Tuning a helical minibinder against a MarR-type protein

The surface this binder covers is largely helical, a stretch of leucines and valines bordered by charged side chains and by the loop at the start of the target's chain. The target is an HTH marR-type domain-containing protein from an unclassified Aeromicrobium, and the binder is an 84-residue minibinder. All structures and effects on binding described here are computed, not measured.

Target sequence: MEPLGLLPREGAALLVLRSHGELTQARLGHHLGVDANTLVMILKKLESRGLVERRRDPVDRRRHLVGITVEGDDLRSQVDAAVEQVEARLLRRLDEDEMVTLRELLFLVDDVVGRHRRLAEDP

Starting binder sequence: DKAAAIKLFMAVMKAYVQDFAELLGYNPDDDDDDDDDDDDDDDDYDEDDDDFESFIKWFTSFDGLILFRWLMGRLRRRLDEILR

Predicted complex (target, then binder):
């Protein structure tokens, strides 16, 4: 399987933009956990490959929104297909009991994270 | 039985993340910078910890947190389809 030529943060940016839609640079940087200088470098690289684009925010023209292009979504789709193949390869080796166990652990981990966030908001 | 379940979870998620990173063009086994981190500082602690601790450090970093949650959600949805 050939690599898609993306660093993890570059792939993450495409996935976040697909999942959340257009985001300001500040929000995208927050989702990626990178500082503004690092984000500018990531966006420059993605823009140079035609994978993302920027346009003015219609609500606040001082800001730009970052969105995924058709080419970026096509590459994101290739990432999705490759991940599905990885998942199939991993899951083929598991029996049904193992798959049930894995699913329950994934659910519990997600529930613990969600519960922790709700507790932080209660008071 | 909990130990077996945790071991399964670690093995599957480690393989999943490694295969995903390889698809993106990142090679965790051939990271050219892993020995060059001593330029930043000489951290004195040795990391002959188990693979799980290194895996968790990577996934809970700012870089990996969004990927980790996204990958977990995809895998859970896939398992729901298979097991329905």

The binder meets the target mainly through its first and third helices. Each variant is built on the best design so far, initially the starting binder, and is compared with it.

With Phe20→Glu and Arg76→Asn, predicted binding comes out weaker than for the best design so far. The binder's Phe20, in helix 1, lies against target Val79 and Val83, and its Arg76, in helix 3, against target Phe107. The variant has no reliable modelled pose, so its contacts are unknown. A carboxylate facing valines is plausibly costly, but the shorter side chain at 76 may also contribute.

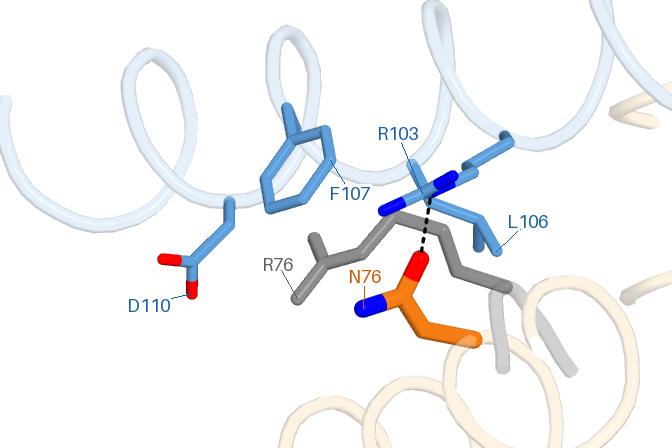
Arg76→Asn near target Arg103, Leu106, Phe107 and Asp110, with the old side chain gray, the new one orange and target residues blue. Only one of the repeated predictions is pictured each time, with dashes for its possible hydrogen bonds; only those that persist from model to model count as bonds in the text.

Leu8→Met and Tyr16→Ser, placed together in helix 1, shift predicted binding unfavorably. The binder's Leu8 touches target Glu98, while its Tyr16 covers target Val83, Val86 and Leu90 and hydrogen-bonds to Glu87. The new pose is uncertain. Serine is probably too small to cover that nonpolar patch, though its effect cannot be separated from the methionine's.

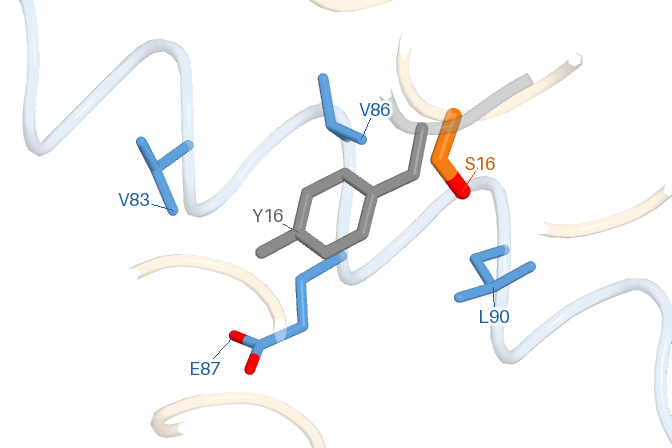
Tyr16→Ser beside target Val83, Val86, Glu87 and Leu90.

The binder bearing Tyr26→Arg is predicted to engage the target about as tightly as the best design so far does. The tyrosine, in the loop after helix 1, rests on target Pro8, whereas arginine finds no lasting partner. That ring contact seems to be worth little, and the starting design stays in place.

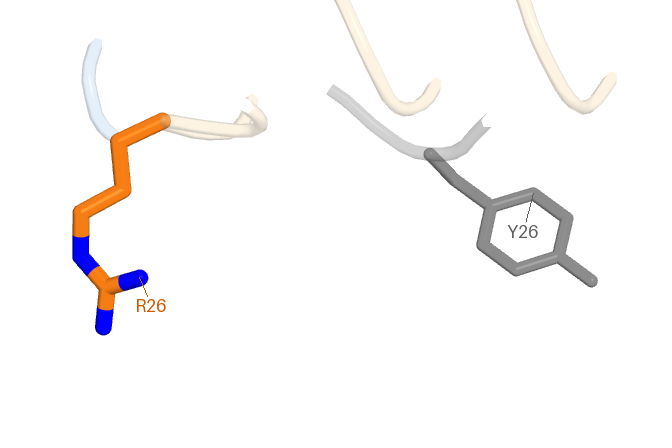
Tyr26→Arg, with the old binder laid onto the new pose and no target residue close enough to draw.

If Ala5→Lys and Trp70→Tyr are applied, binding is expected to stay flat. In helix 1, lysine reaches target Thr101, which alanine only grazes. In helix 3, tyrosine keeps the tryptophan's contact with target Leu15 and adds a hydrogen bond to target Asp80. Meanwhile the binder's Tyr16 loses hold of target Val83 and Glu87, so gains and losses may cancel.

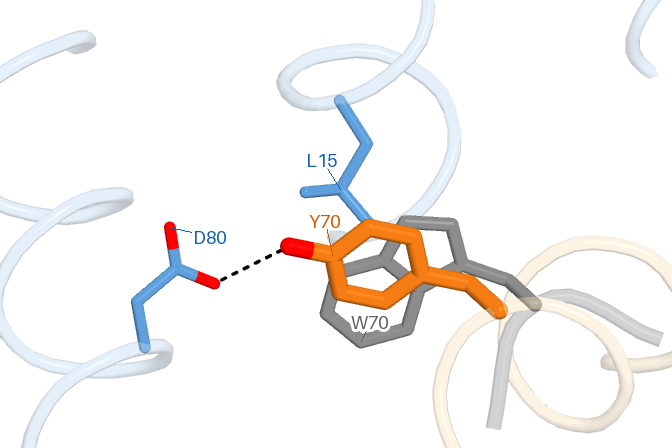
Trp70→Tyr with target Leu15 and Asp80.

With Leu24→Ile and Leu67→Met, computed binding is about equal to that of the best design so far. Position 24, in helix 1, keeps its backbone hydrogen bond to target Leu6 and adds one to Gly5, but gives up its packing against Leu6. The flexible methionine in helix 3 extends from target Ala12 to Gly11 and Leu15. These nonpolar swaps appear to be tolerated without net benefit.

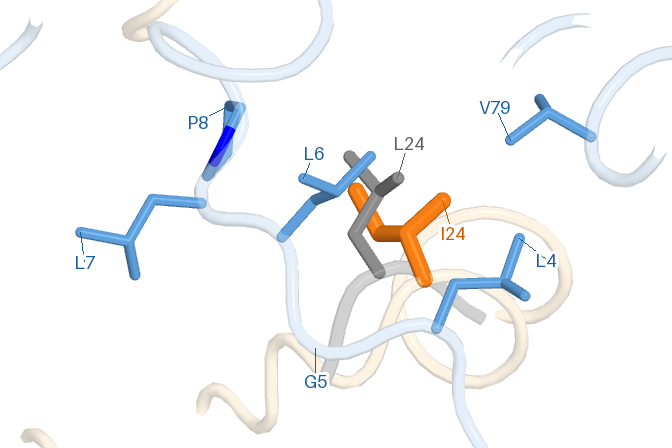
Leu24→Ile beside target Leu4 through Pro8 and Val79.

Leu8→His and Arg74→Tyr move predicted binding in the unfavorable direction. The binder's Leu8 contacts target Glu98, and its Arg74, in helix 3, forms salt bridges with target Asp80 and Glu87 while leaning on Val83. No trustworthy pose emerges for the variant. Tyrosine cannot balance those acids, which is a likely cost, although the histidine may share the blame.

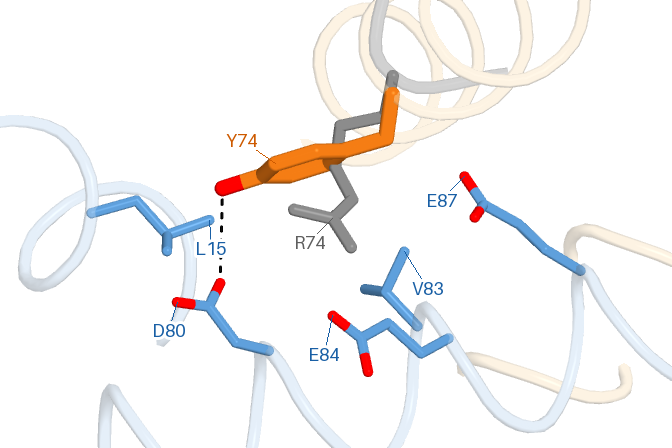
Arg74→Tyr among target Leu15, Asp80, Val83, Glu84 and Glu87.

The binder carrying Leu75→Phe is modelled to hold the target about as tightly as the best design so far. This helix 3 leucine touches target Leu91 and Leu106, and the larger ring also reaches Glu87, Leu90 and Leu102. However, the binder's Tyr16 loses its hydrogen bond to target Glu87, and its Ile82 leaves target Met99. Extra bulk seems to redistribute contacts without improving the fit.

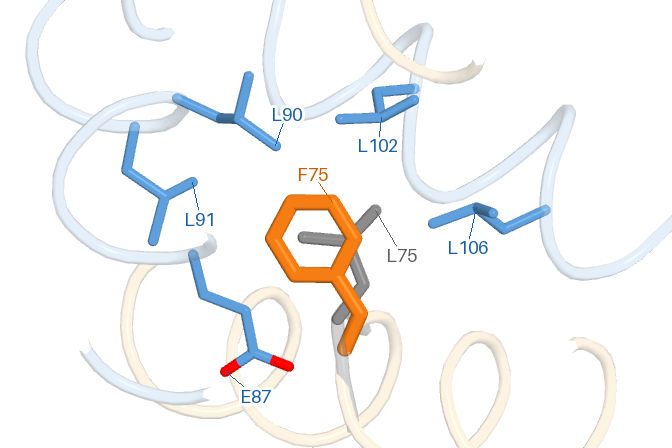
Leu75→Phe among target Glu87, Leu90, Leu91, Leu102 and Leu106.

If Ile66→Val and Asp80→Tyr are made in helix 3, predicted binding stays level. Isoleucine only brushes target His31 and Leu32, and valine settles against target Ala12. Tyrosine gives up the aspartate's salt bridge to target Arg103 and hardly meets that residue. The bridge may be dispensable, unless the valine compensates. The starting design remains the best so far.

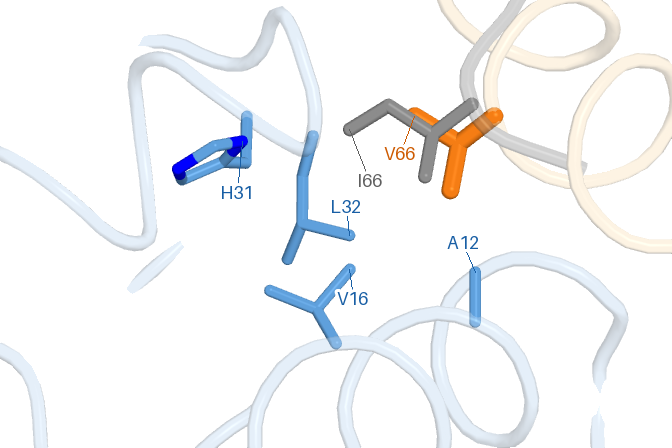
Ile66→Val near target Ala12, Val16, His31 and Leu32.

With Arg74→Met and Leu83→Glu, predicted binding comes out far weaker, and the pose cannot be modelled with confidence. Methionine has no charge to offer target Asp80 and Glu87, the arginine's partners. Glutamate puts a charge at the end of helix 3, where leucine lies against target Met99, Val100 and Arg103. Either mismatch could account for the loss.

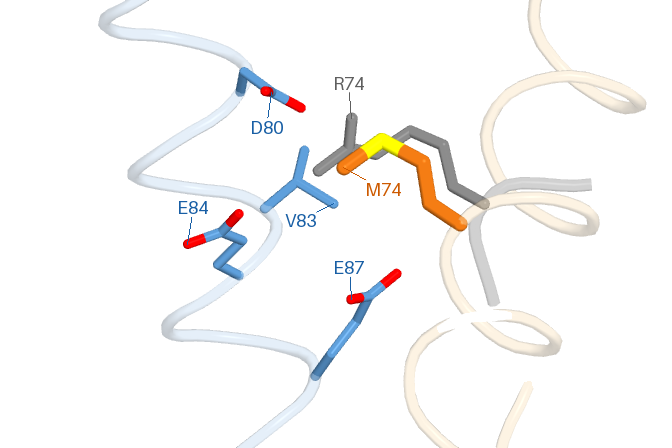
Arg74→Met facing target Asp80, Val83, Glu84 and Glu87.

Asp80→Asn, placed in the best design so far, shifts predicted binding favorably. The salt bridge to target Arg103 becomes a hydrogen bond, and the binder's Leu67 gains contact with target Leu15. One reading is that a neutral amide keeps a polar link while costing less than a carboxylate to pull away from water. Asn80 is carried forward.

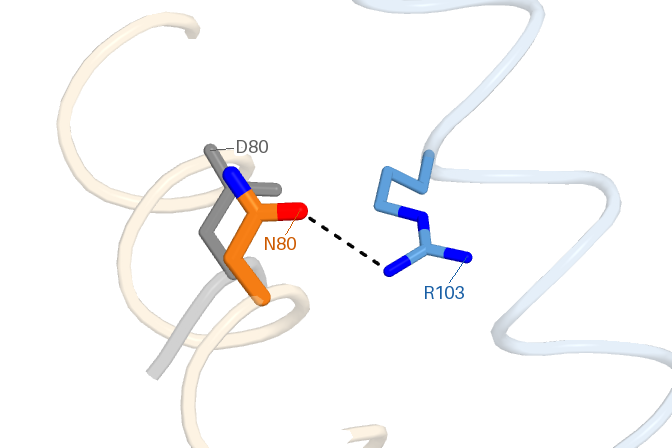
Asp80→Asn with target Arg103.

The binder bearing Leu83→Val is predicted to engage the target less tightly than the Asn80 design does. Valine still touches target Met99, Val100 and Arg103 but no longer Glu96, and the binder's Leu67 loses target Leu15. Since this change stands alone and stays nonpolar, it suggests that leucine's reach matters, or perhaps its greater readiness to form a helix. Leu83 stays.

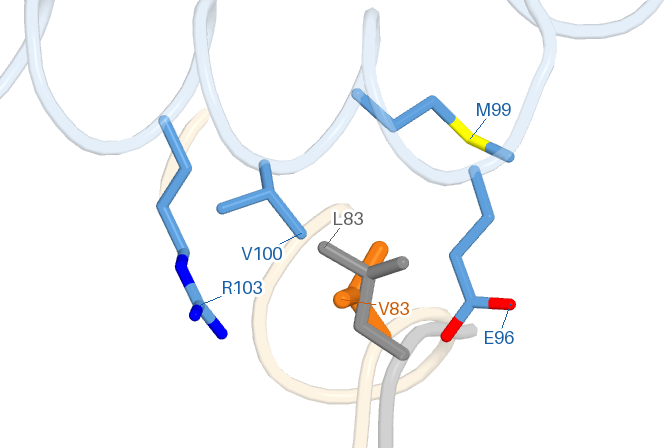
Leu83→Val beside target Glu96, Met99, Val100 and Arg103.

If Leu23→Ile and Asp63→Asn are applied, binding is expected to go up. In helix 1, isoleucine keeps the backbone hydrogen bond to target Leu4 and the contacts with Met1 and Ala82, while trading its packing against Leu4 for Val79 and Val83. In helix 2, position 63 gives up a salt bridge to target Arg9 and lies against Pro8 instead. Better nonpolar packing, the removal of a charge, or both could be responsible. Both changes are carried forward.

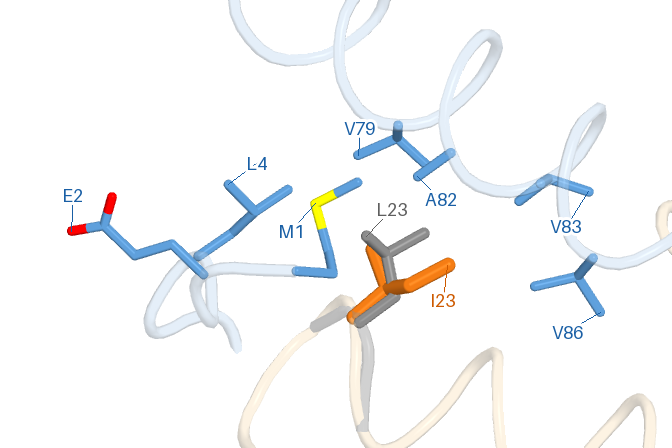
Leu23→Ile among target Met1, Leu4, Val79, Ala82 and Val83.

With Ile23→Val and Asn63→Tyr, predicted binding comes out far stronger than for the best design so far. Valine retains target Met1, Ala82 and the backbone bond to Leu4, but lets go of Val79 and Val83. Tyrosine meets target Pro8 as asparagine does, now with an aromatic face well suited to a proline ring. Further along helix 2, the binder's Phe52 gains target Leu108 and its Glu53 hydrogen-bonds to target His116. The helix may be better seated, outweighing the lost links from binder Tyr16 to target Glu87 and from binder Arg69 to target Asp110. This variant becomes the best design so far.

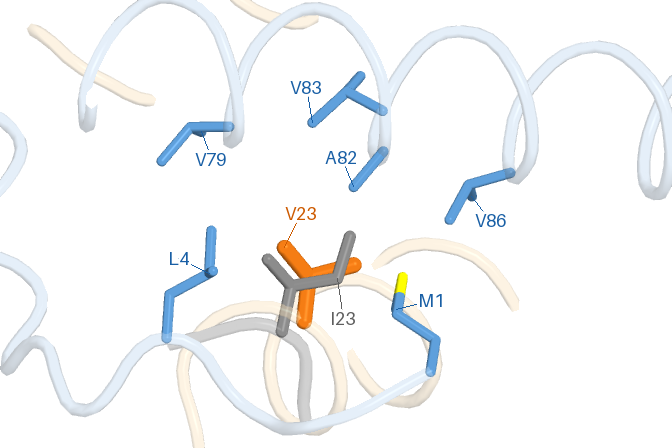
Ile23→Val near target Met1, Leu4, Val79, Ala82 and Val83.

Ala15→Glu and Tyr26→Trp, added to that design, shift predicted binding sharply for the worse. In helix 1, where alanine only skims target Leu90, glutamate forms a salt bridge with target Arg93. Tryptophan spreads from target Pro8 to Leu4, Leu7 and Gly11 and hydrogen-bonds to the backbone of Leu6. Yet the binder's Asp19 loses its salt bridge to target Arg89, and its Val23 and Leu24 lose backbone bonds to target Leu4 and Gly5. The new contacts apparently displace more valuable ones.

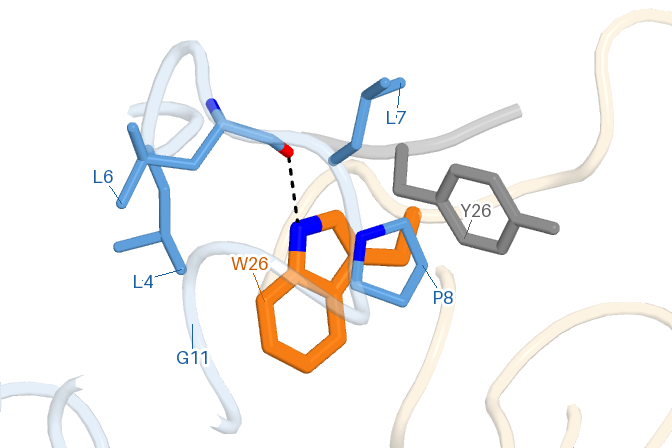
Tyr26→Trp among target Leu4, Leu6, Leu7, Pro8 and Gly11.

The binder with Trp70→Met and Arg76→Lys is predicted to grip the target far less tightly than the best design so far. Tryptophan now spans target Leu15, Val79 and Val83, and methionine keeps only Leu15. Lysine preserves the arginine's contact with target Phe107 and its salt bridge to Asp110. Helix 2 also loses contacts with target Leu108, Val109 and His116. The missing ring is the more obvious suspect, but neither change is tested alone.

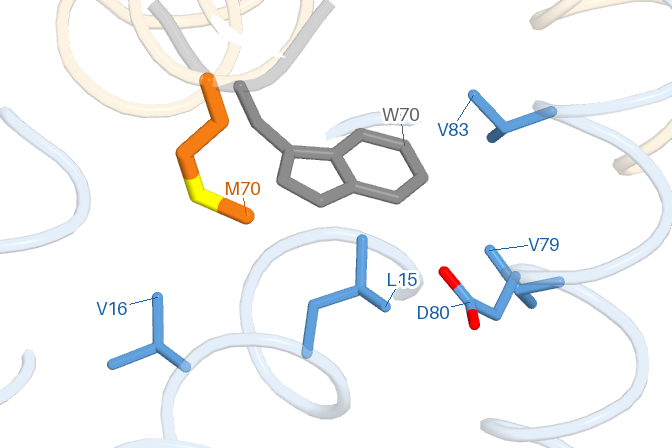
Trp70→Met beside target Leu15, Val16, Val79, Asp80 and Val83.

If Tyr26→Trp is applied with Met72→Gln, binding is expected to drop steeply. Tryptophan touches target Leu7 as well as Pro8, while the binder's Leu24 loses Pro8. In helix 3, the polar glutamine leaves the methionine's partner, target Leu106, for Asp110, and the binder's Glu53 parts from target His116. Both variants with Trp26 fare badly, hinting at crowding by the target's loop, but each carries another change that could be at fault.

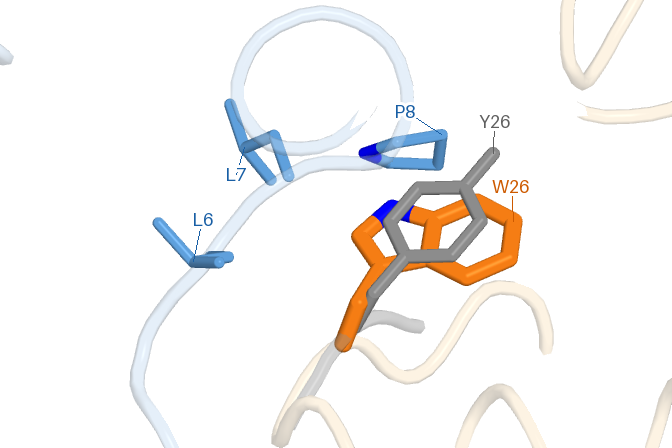
Tyr26→Trp with target Leu6, Leu7 and Pro8.

With Tyr63→Asn, predicted binding comes out far weaker than for the best design so far. Asparagine makes no persistent contact where tyrosine lies against target Pro8, and the binder's Phe52 and Glu53 lose target Leu108 and His116. These are the contacts that arrive with Val23 and Tyr63. Because Val23 remains, this reversal shows that the predicted advantage depends on the tyrosine, probably through its positioning of helix 2.

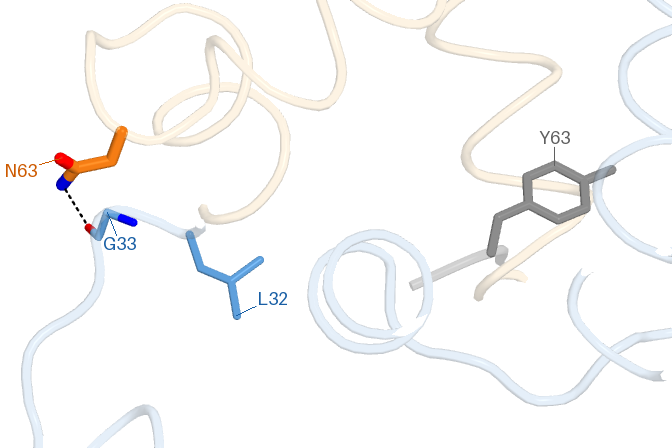
Tyr63→Asn near target Leu32 and Gly33, with the old binder laid onto the new pose.

The best design overall carries Leu23→Val, Asp63→Tyr and Asp80→Asn. It is predicted to bind far more strongly than the starting binder, and its interface is modelled with confidence.

Final binder sequence: DKAAAIKLFMAVMKAYVQDFAEVLGYNPDDDDDDDDDDDDDDDDYDEDDDDFESFIKWFTSFYGLILFRWLMGRLRRRLNEILR

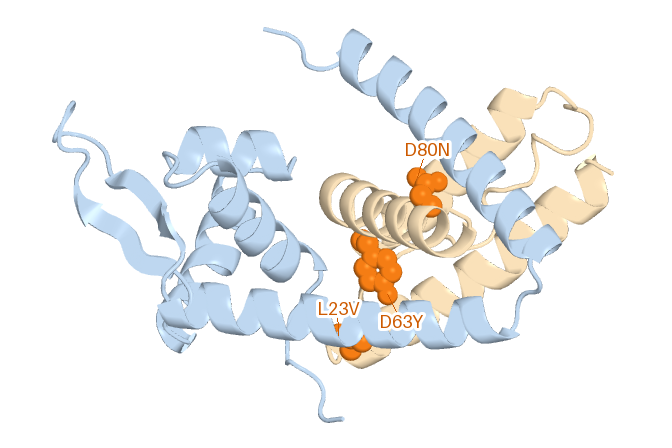
The whole final complex, with the target pale blue, the binder pale orange and the side chains that differ from the start as orange spheres.

The predictions favor a broad nonpolar face with a few well-placed polar partners. The clearest preferences, each backed by a single change, are tyrosine at binder position 63 against target Pro8, asparagine at 80 beside target Arg103, and leucine at 83 against target Met99 and Val100. Position 23 suits a branched aliphatic residue whose backbone pairs with target Leu4, though valine's own contribution is unresolved.

Paired changes give weaker support for keeping the binder's Tyr16, Phe20 and Trp70 as aromatic cover around target Val83, its Met72 against target Leu106, and its Arg74 between target Asp80 and Glu87. The binder's Phe9, Phe52, Ile56 and Leu79 also cover nonpolar target surface, but are never varied.

The predictions argue against shortening Leu83 or removing the ring at 63, and more tentatively against acids facing nonpolar patches, an uncharged residue at 74 and tryptophan at 26. Extra contacts alone are a poor guide. Phe75 adds some without predicted gain, and the hydrogen bond from binder Tyr16 to target Glu87 returns in variants that fare far worse, so each change is best judged by what it does to the whole interface.